Biochemist: What surface of the target does this nanobody cover?

Structural biologist: It lies across several strands and adjoining loops of the bacterial large ribosomal subunit protein uL24, where exposed hydrophobic side chains sit among charged and polar ones. All structures and binding effects here are computed, not measured.

Biochemist: The target sequence is: MKIKTGDKVKVLSGREEVKGKVGKVIQVMHNKKSKKDYVVVEGVNMRKKHIRAGRGQAGQIVELPAPIHISNVMLIDPKTNKPTRVSYTQEGGEKKRIAKKSGEFLD

The starting binder is: QLQLVESGGGLVQAGGSLRLSCTASGSNPFMGWFRQGPGKEREFVAYIDHFSSKTYYADSVKGRFTISRDNAKNTLYLQMNSLKSEDTAVYYCAAFPTIFGDDYVWGKGTRVTVSS

The two are predicted to dock like this:
């Protein structure tokens, strides 16, 4: 997976209130049916949700970060603190993620 | 599939305390507590935001219940103090889908009985 939980990402596109925001990935989601990948980013894409046990019940309105399609985010290189693409290299027979511009390991 | 297991329920006298736990089989940032009393429908009890740690409570439990979370253990807690007979219920842990769904994942529940 190019983006993993714990990565810092920047939102590249979407509604104006989320575009350009930076945050930590808290969940990575894969929809097997559509084959689409999403991320949930801490404090980004906040939407109101009515948390309740059933329809017509009193519940609670809270704010939750809604999923963002992975194509709309870019990883932030932890060393340079700038957006980077991800590439891969072999180390000890294992595939490792690296920040493309800096060459730094992301794992 | 994500699984939730509650524990810590039991019999307690009014005015007493119990601590409920809910352990998730995997990481999920959207978890909260609900309960179902005798002859009643299941109702919201408490929710904690994974990141800000902001807490939300049903009015009936404010000041008496405290929700908390241990993210390293994927465990959600509910500290219940100053228990009243009306707190008697089966307490359920729930994990929420994202904003676009109502398909909550529910635990089996843990029974709390408050005697006078």
């Amino acid at each position: 997976m190019k983006i993993k939980t714990g990565d810092k990402v920047k939102v590249l596109s979407g509604r104006e209130e989320v575009k350009g925001k930076v945050g930590k990935v808290i969940q990575v989601m894969h929809n097997k049916k559509s084959k689409k990948d999403y991320v949930v980013v801490e404090g980004v894409n906040m939407r109101k949700k009515h948390i309740r046990a059933g329809r017509g019940q009193a519940g609670q309105i809270v704010e939750l970060p809604a999923p963002i399609h992975i194509s709309n985010v870019m990883l932030i290189d932890p060393k340079t603190n700038k957006p980077t693409r991800v590439s891969y290299t072999q180390e000890g027979g294992e595939k490792k993620r690296i920040a493309k511009k800096s060459g730094e390991f992301l794992d | 599939q994500l699984q939730l297991v509650e524990s810590g329920g039991g019999l307690v006298q009014a005015g007493g305390s119990l601590r409920l736990s809910c352990t998730a089989s995997g990481s999920n940032p959207f978890m909260g507590w609900f309960r179902q009393g005798p002859g009643k429908e299941r109702e919201f009890v408490a929710y904690i935001d994974h990141f800000s740690s902001k807490t939300y409570y049903a009015d009936s439990v404010k000041g008496r219940f405290t929700i908390s979370r241990d993210n390293a253990k994927n465990t959600l807690y509910l500290q219940m103090n100053s228990l009243k007979s009306e707190d008697t219920a089966v307490y359920y842990c729930a994990a929420f889908p994202t904003i676009f769904g109502d398909d909550y994942v529910w635990g089996k529940g843990t029974r709390v009985t408050v005697s006078s």

Numbering runs sequentially along each chain, without an antibody scheme. Mutations are always in the binder, and the residues they touch are the target's.

The first trial changes Phe51 to Tyr and Phe96 to Leu. Phe51 rests on Ile26 and Glu42, and Phe96 on the target's Ile51. Does this variant enhance binding?

Structural biologist: No, predicted binding is essentially unaltered. Tyr51 keeps Ile26 and hydrogen-bonds to its backbone but leaves Glu42, while Leu96 moves to Lys49. These exchanges may balance out. The starting design remains the current lead.

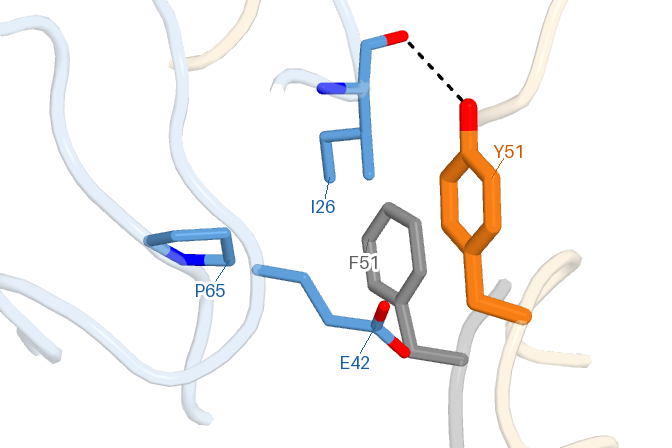
Phe51 to Tyr near target Ile26, Glu42 and Pro65, with the old side chain gray, the new one orange and target residues blue. The close-ups each come from a single predicted structure, whose polar contacts are dashed; a bond that most other predictions lack is treated as absent in the text.

Biochemist: Tyr47 touches Ile51, Val62 and Leu64, and Tyr56 touches Gln60 and Val62. Tell me whether Tyr47 to Val with Tyr56 to Leu leaves binding better or worse than the current lead.

Structural biologist: Far worse, by prediction. The binder cannot be placed reliably, so its new contacts are unknown. The smaller side chains probably fail to cover the hydrophobic strand surface that the rings reach.

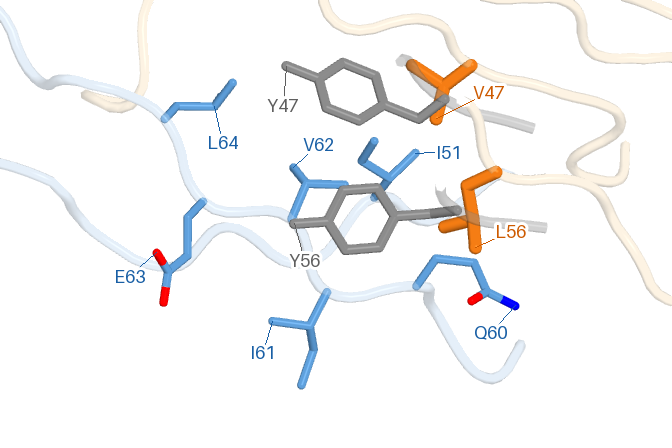
Tyr47 to Val and Tyr56 to Leu, with target Ile51, Gln60, Val62 and Leu64.

Biochemist: Thr98, in the binder's third antigen-binding loop, touches Met29 and Pro67. Does Thr98 to Asn, together with Phe51 to Tyr beside Ile26 and Glu42, improve binding?

Structural biologist: No, it's predicted to be roughly neutral. Tyr51 keeps only Glu42 and Asn98 only Met29. Binder Pro97 gains a backbone hydrogen bond to target Gln27, and binder Phe96 reaches target Leu64, perhaps offsetting those losses.

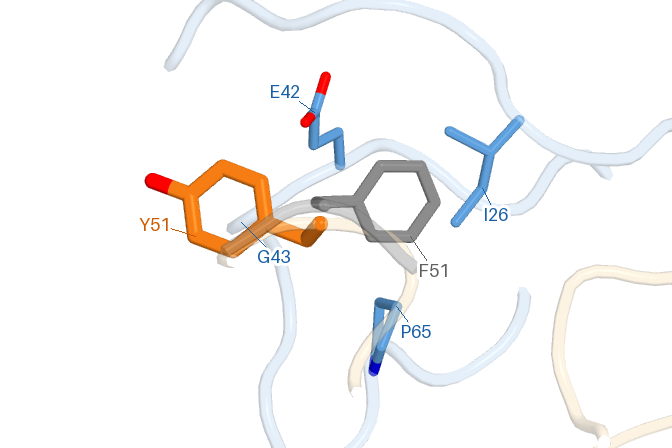
Phe51 to Tyr, with target Ile26, Glu42, Gly43 and Pro65.

Biochemist: The next trial combines Phe51 to Tyr and Thr98 to Asn with Asp103 to Glu. Asp103 has no stable contact. Would that hurt how the binder sticks?

Structural biologist: No, no real effect is expected. Glu103 also finds no stable partner, which may explain why lengthening it matters little. Tyr51 touches Glu42, and Asn98 touches Met29 and Pro67.

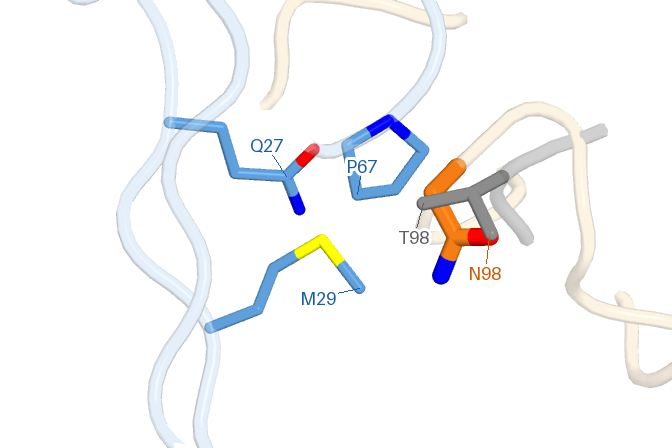
Thr98 to Asn, with target Gln27, Met29 and Pro67.

Biochemist: Pro29, in the binder's first loop, rests on Ile26, and Gly101 makes a backbone hydrogen bond to Lys49. Say whether Pro29 to Leu with Gly101 to Asp raises binding.

Structural biologist: It doesn't; computed binding is flat. Leu29 still covers Ile26, apparently an even hydrophobic swap. Asp101 loses the hydrogen bond and only grazes Lys49, despite their opposite charges.

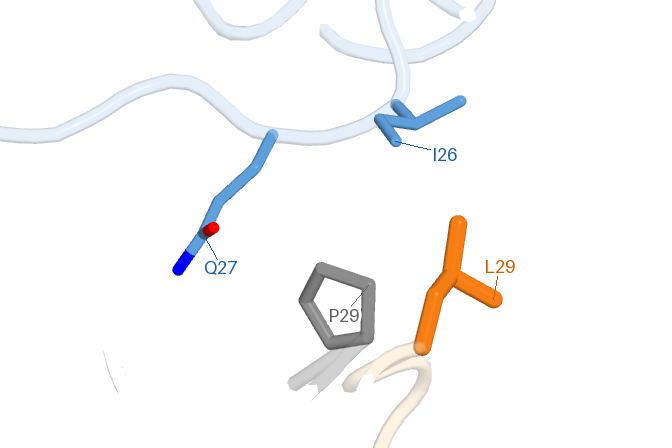
Pro29 to Leu, with target Ile26 and Gln27.

Biochemist: Phe30 lies against Leu64 and Pro65, Ile99 against Arg47 and Ala66, and Gly101 bonds to Lys49. Does the binder bind better with Phe30 to Arg, Ile99 to Leu and Gly101 to Arg?

Structural biologist: No, about the same in the prediction. Arg30 keeps Leu64 and hydrogen-bonds to Gln27, Leu99 moves to Val40 and Pro67, and Arg101 has no lasting contact. The bond to Lys49 seems dispensable here. The current lead is still the starting design.

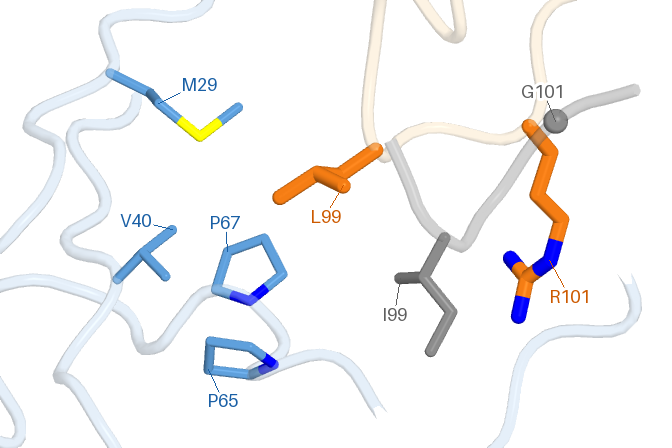
Ile99 to Leu and Gly101 to Arg near target Met29, Val40 and Pro67, with the old binder laid onto the new pose.

Biochemist: Now take Thr98 to Asn with Ile99 to Phe. The threonine touches Met29 and Pro67, the isoleucine Arg47 and Ala66. Does this variant enhance binding?

Structural biologist: Yes, it enhances predicted binding and becomes the current lead. Asn98 touches Met29. Phe99 keeps Arg47 and Ala66, adds Lys48, Lys49 and Leu64, and makes a backbone hydrogen bond to Lys49. Binder Pro97 again bonds to target Gln27.

A broad ring can lie against both leucine and the hydrocarbon stems of lysine and arginine. Since Asn98 also appears in neutral trials, Phe99 is the likelier contributor, though it isn't tested alone.

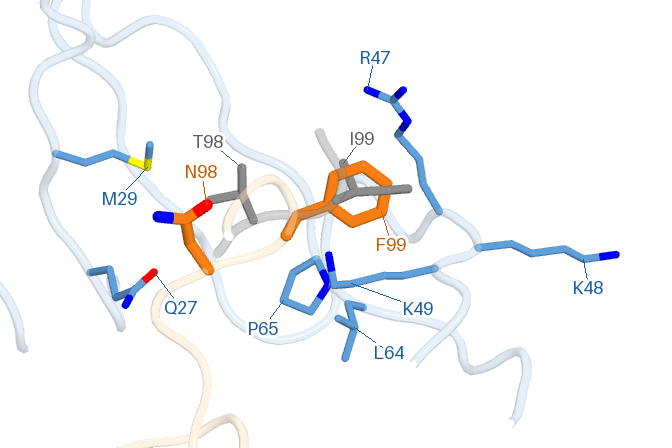
Thr98 to Asn and Ile99 to Phe, with target Met29, Arg47, Lys48, Lys49 and Leu64.

Biochemist: Next come Phe30 to Leu, Asp49 to Arg and Gly101 to Ser. Phe30 touches Leu64 and Pro65, binder Asp49 has no stable partner, and Gly101 bonds to target Lys49. Tell me whether binding ends up better or worse.

Structural biologist: Far better, as modelled, and all three carry forward into the current lead. The pose shifts. Arg49 forms a salt bridge with Glu42 and lies against Met46 and Leu64, Leu30 covers Val62 and Leu64, and Ser101 keeps the backbone bond. Binder Ser27 gains hydrogen bonds to target Ile26 and Gln27, and binder His50 reaches Ile26.

Arginine plausibly suits this patch by offering a positive tip to the acid and a long stem to its hydrophobic neighbours, but the credit belongs to the set.

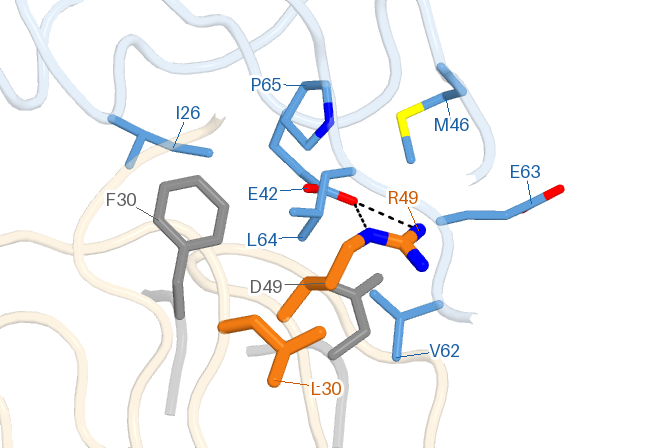
Phe30 to Leu and Asp49 to Arg, with target Glu42, Met46, Val62 and Leu64.

Biochemist: Alongside those Arg49 and Ser101 contacts, Phe51 now touches Gly6, Lys24, Ile26 and Glu42. Does combining Arg49 to Asn, Phe51 to Gln and Ser101 to Gln improve binding?

Structural biologist: No, it makes predicted binding far worse. Asn49 has no stable contact, Gln51 keeps only Glu42, and Gln101 merely brushes target Lys49. Losing both the salt bridge and the ring's packing is a likely cause.

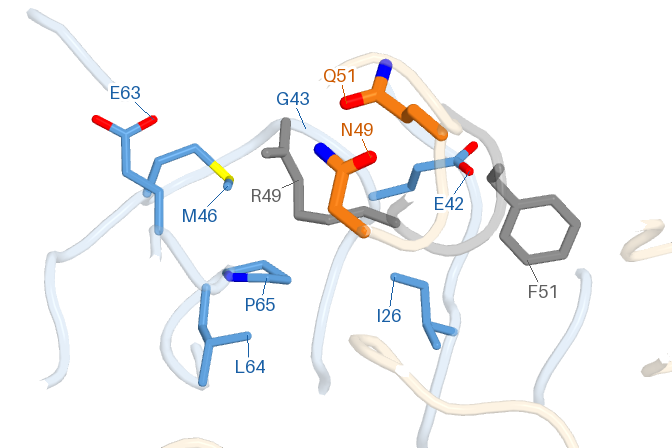
Arg49 to Asn and Phe51 to Gln, with target Ile26, Glu42, Met46 and Leu64.

Biochemist: Phe51 covers that same patch, and Phe100 rests on Met29 and Pro67. Would Phe51 to His with Phe100 to Asp hurt?

Structural biologist: Yes, it's predicted to hurt badly. His51 keeps only Glu42, and Asp100 leaves both partners, just skimming Lys49. Even the unchanged binder Arg49 loses its salt bridge. These more polar replacements probably suit the two greasy patches poorly.

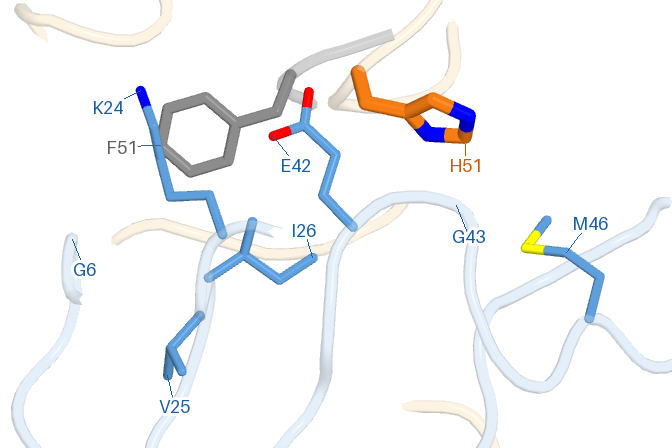
Phe51 to His, with target Gly6, Lys24, Ile26 and Glu42.

Biochemist: Pro29 touches Ile26, while Tyr104 lies on Ile51 and hydrogen-bonds to Gln60. Say whether Pro29 to Asn with Tyr104 to Phe raises binding.

Structural biologist: It doesn't; predicted binding is flat, so the current lead stays. Asn29 trades Ile26 for a hydrogen bond to Gln27. Phe104 keeps Ile51 without bonding to Gln60, suggesting that the hydroxyl is expendable.

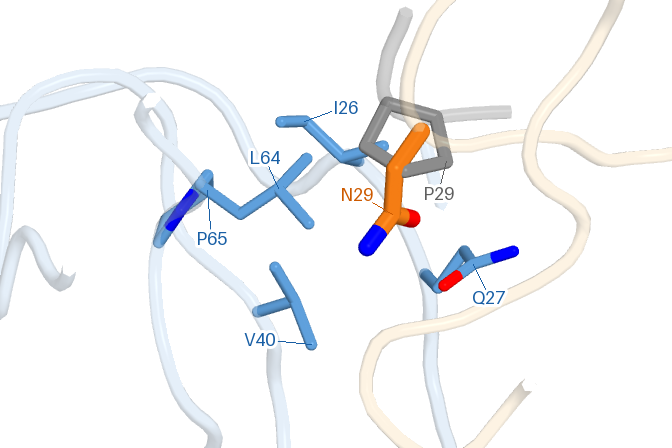
Pro29 to Asn, with target Ile26, Gln27, Val40 and Pro65.

Biochemist: Asn28 grazes Ile26 and Gln27, Ser52 touches Glu42, and Tyr104 meets Ile51 and Gln60. Does the binder bind better with Asn28 to Gln, Ser52 to Asn and Tyr104 to Gln?

Structural biologist: No, far worse in the prediction. Gln28 stays marginal, Asn52 loses Glu42, and Gln104 leaves its partners to bond with the backbone of target Arg52. That bond may be poor compensation for a ring on Ile51, although the other mutations could contribute.

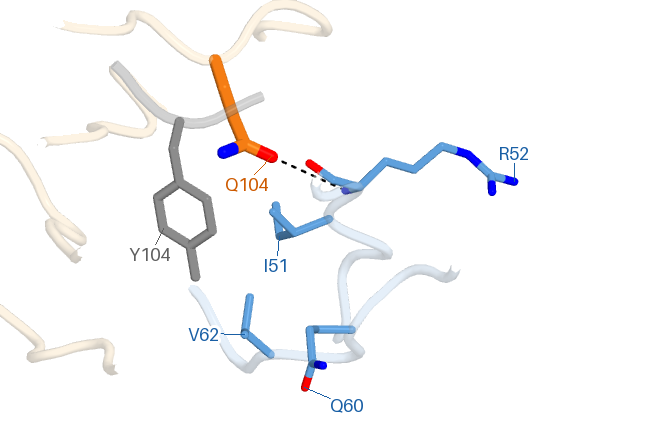
Tyr104 to Gln, with target Ile51, Arg52, Gln60 and Val62.

Biochemist: Consider Asn28 to Leu, Arg49 to Glu and Phe99 to Tyr. Asn28 is peripheral and Arg49 pairs with Glu42. Phe99 now spans Arg47 and Leu64 through Pro67, with its backbone bond to Lys49. Does this variant enhance binding?

Structural biologist: No, it sharply reduces computed binding. The pose shifts and Leu28 has no stable contact. Glu49 loses the salt bridge, touches Val62 and bonds to the backbone of Glu63, close to that residue's negative charge. Tyr99 keeps much of the packing, so the charge reversal is the likeliest culprit.

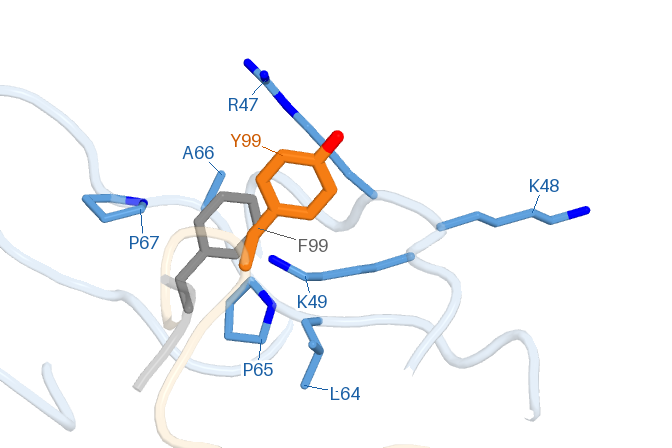
Phe99 to Tyr, with target Arg47, Lys49, Leu64, Pro65 and Ala66.

Biochemist: His50 rests on Ile26, and Phe99 has the contacts just described. Tell me whether His50 to Phe with Phe99 to Met leaves binding better or worse.

Structural biologist: Far worse, by prediction. Yet Phe50 still touches Ile26, and Met99 keeps the backbone bond and most of the same neighbours. The contacts don't explain this drop.

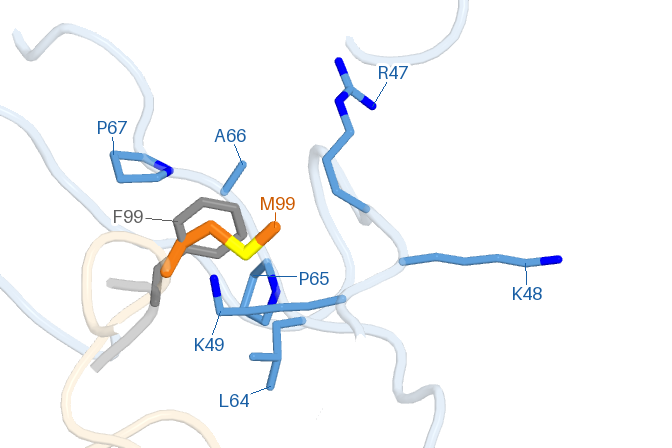
Phe99 to Met, with target Arg47, Lys49, Leu64, Ala66 and Pro67.

Biochemist: Asn28 skims Ile26 and Gln27, and Leu30 covers Val62 and Leu64. Does Asn28 to Leu with Leu30 to Ile improve binding?

Structural biologist: No, modelled binding is much worse. Leu28 grazes Ile26 and Ile30 keeps both partners, so again the contacts offer little explanation. Either mutation might alter the first loop's preferred shape.

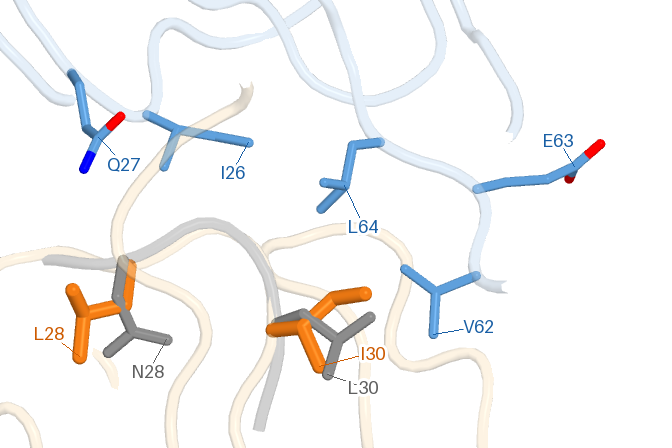
Asn28 to Leu and Leu30 to Ile, with target Ile26, Gln27, Val62 and Leu64.

Biochemist: Leu30 sits on Val62 and Leu64, His50 on Ile26, and Ser101 bonds to Lys49. Would Leu30 to Asn, His50 to Asn and Ser101 to Thr hurt?

Structural biologist: Yes, a large loss is predicted. Asn30 hardly reaches Leu64, Asn50 loses Ile26, and Thr101 only brushes Lys49. The pose shifts, and binder Ser27 loses its hydrogen bonds. Small amides probably cannot replace the packing on these hydrophobic residues.

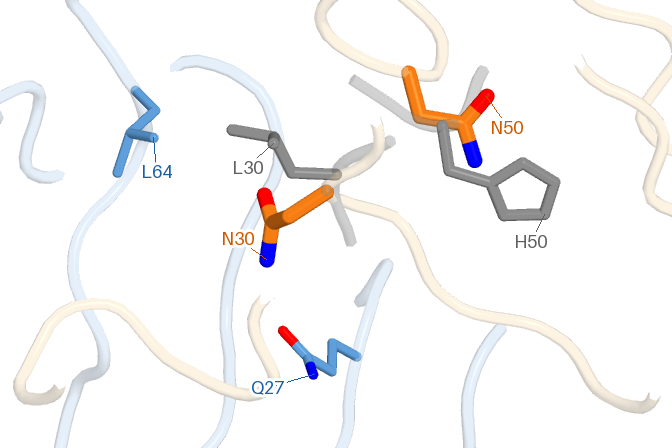
Leu30 to Asn and His50 to Asn near target Gln27 and Leu64, with the old binder laid onto the new pose.

Biochemist: Binder Ser27 bonds to Ile26 and Gln27, Asn28 grazes both, and Phe100 covers Met29 and Pro67. Say whether Ser27 to Asp, Asn28 to His and Phe100 to Leu raise binding.

Structural biologist: They don't; they lower predicted binding. Asp27 keeps the backbone bond to Gln27 but swaps Ile26 for Thr5, His28 stays marginal, and Leu100 reaches only Met29. Losing the Ile26 bond or the cover over Pro67 could account for it.

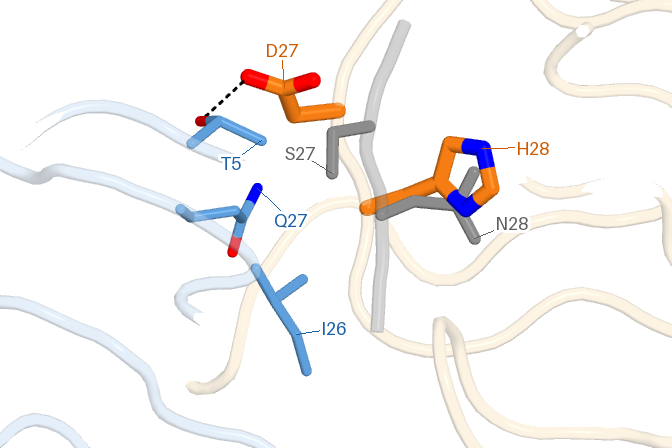
Ser27 to Asp and Asn28 to His, with target Thr5, Ile26 and Gln27.

Biochemist: Which design is best overall?

Structural biologist: The one carrying Phe30 to Leu, Asp49 to Arg, Thr98 to Asn, Ile99 to Phe and Gly101 to Ser. It is predicted to bind far better than the start, with moderate confidence in its interface.

Its sequence is: QLQLVESGGGLVQAGGSLRLSCTASGSNPLMGWFRQGPGKEREFVAYIRHFSSKTYYADSVKGRFTISRDNAKNTLYLQMNSLKSEDTAVYYCAAFPNFFSDDYVWGKGTRVTVSS

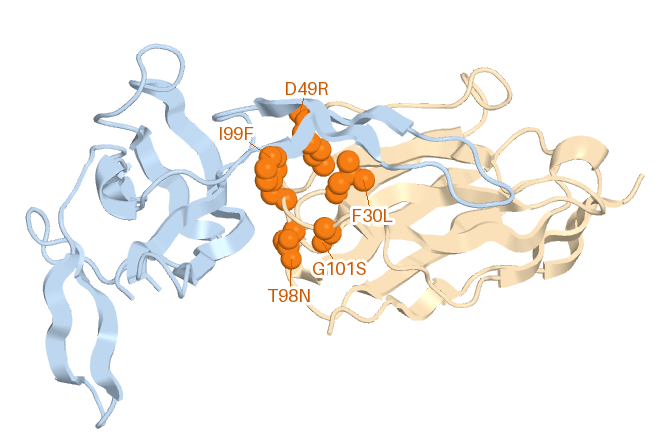
The final complex, with the target pale blue, the binder pale orange and side chains that differ from the start as orange spheres.

Biochemist: So what does this target want from a binder?

Structural biologist: The predictions favor covering its hydrophobic strand surface while pairing with its Glu42. On the binder, that means arginine at 49 for target Glu42 and Met46, leucine at 30 for Val62 and Leu64, and phenylalanine at 99 for Arg47 and the stretch from Leu64 to Pro67. They also favor large aromatic side chains at binder positions 47, 51, 100 and 104, facing target Val62, Ile26, Pro67 and Ile51 respectively, with hydrogen bonds from binder Ser27. Binder position 29 looks tolerant.

They disfavor an acid or short amide at binder position 49, polar replacements for Leu30, Phe51 or Phe100 in the final design, and shrinking Tyr47 and Tyr56 together. Every variant that alters binder Asn28 or His50 also fares worse, even when contacts look preserved. Because the mutations come in groups, each preference is an inference from combinations.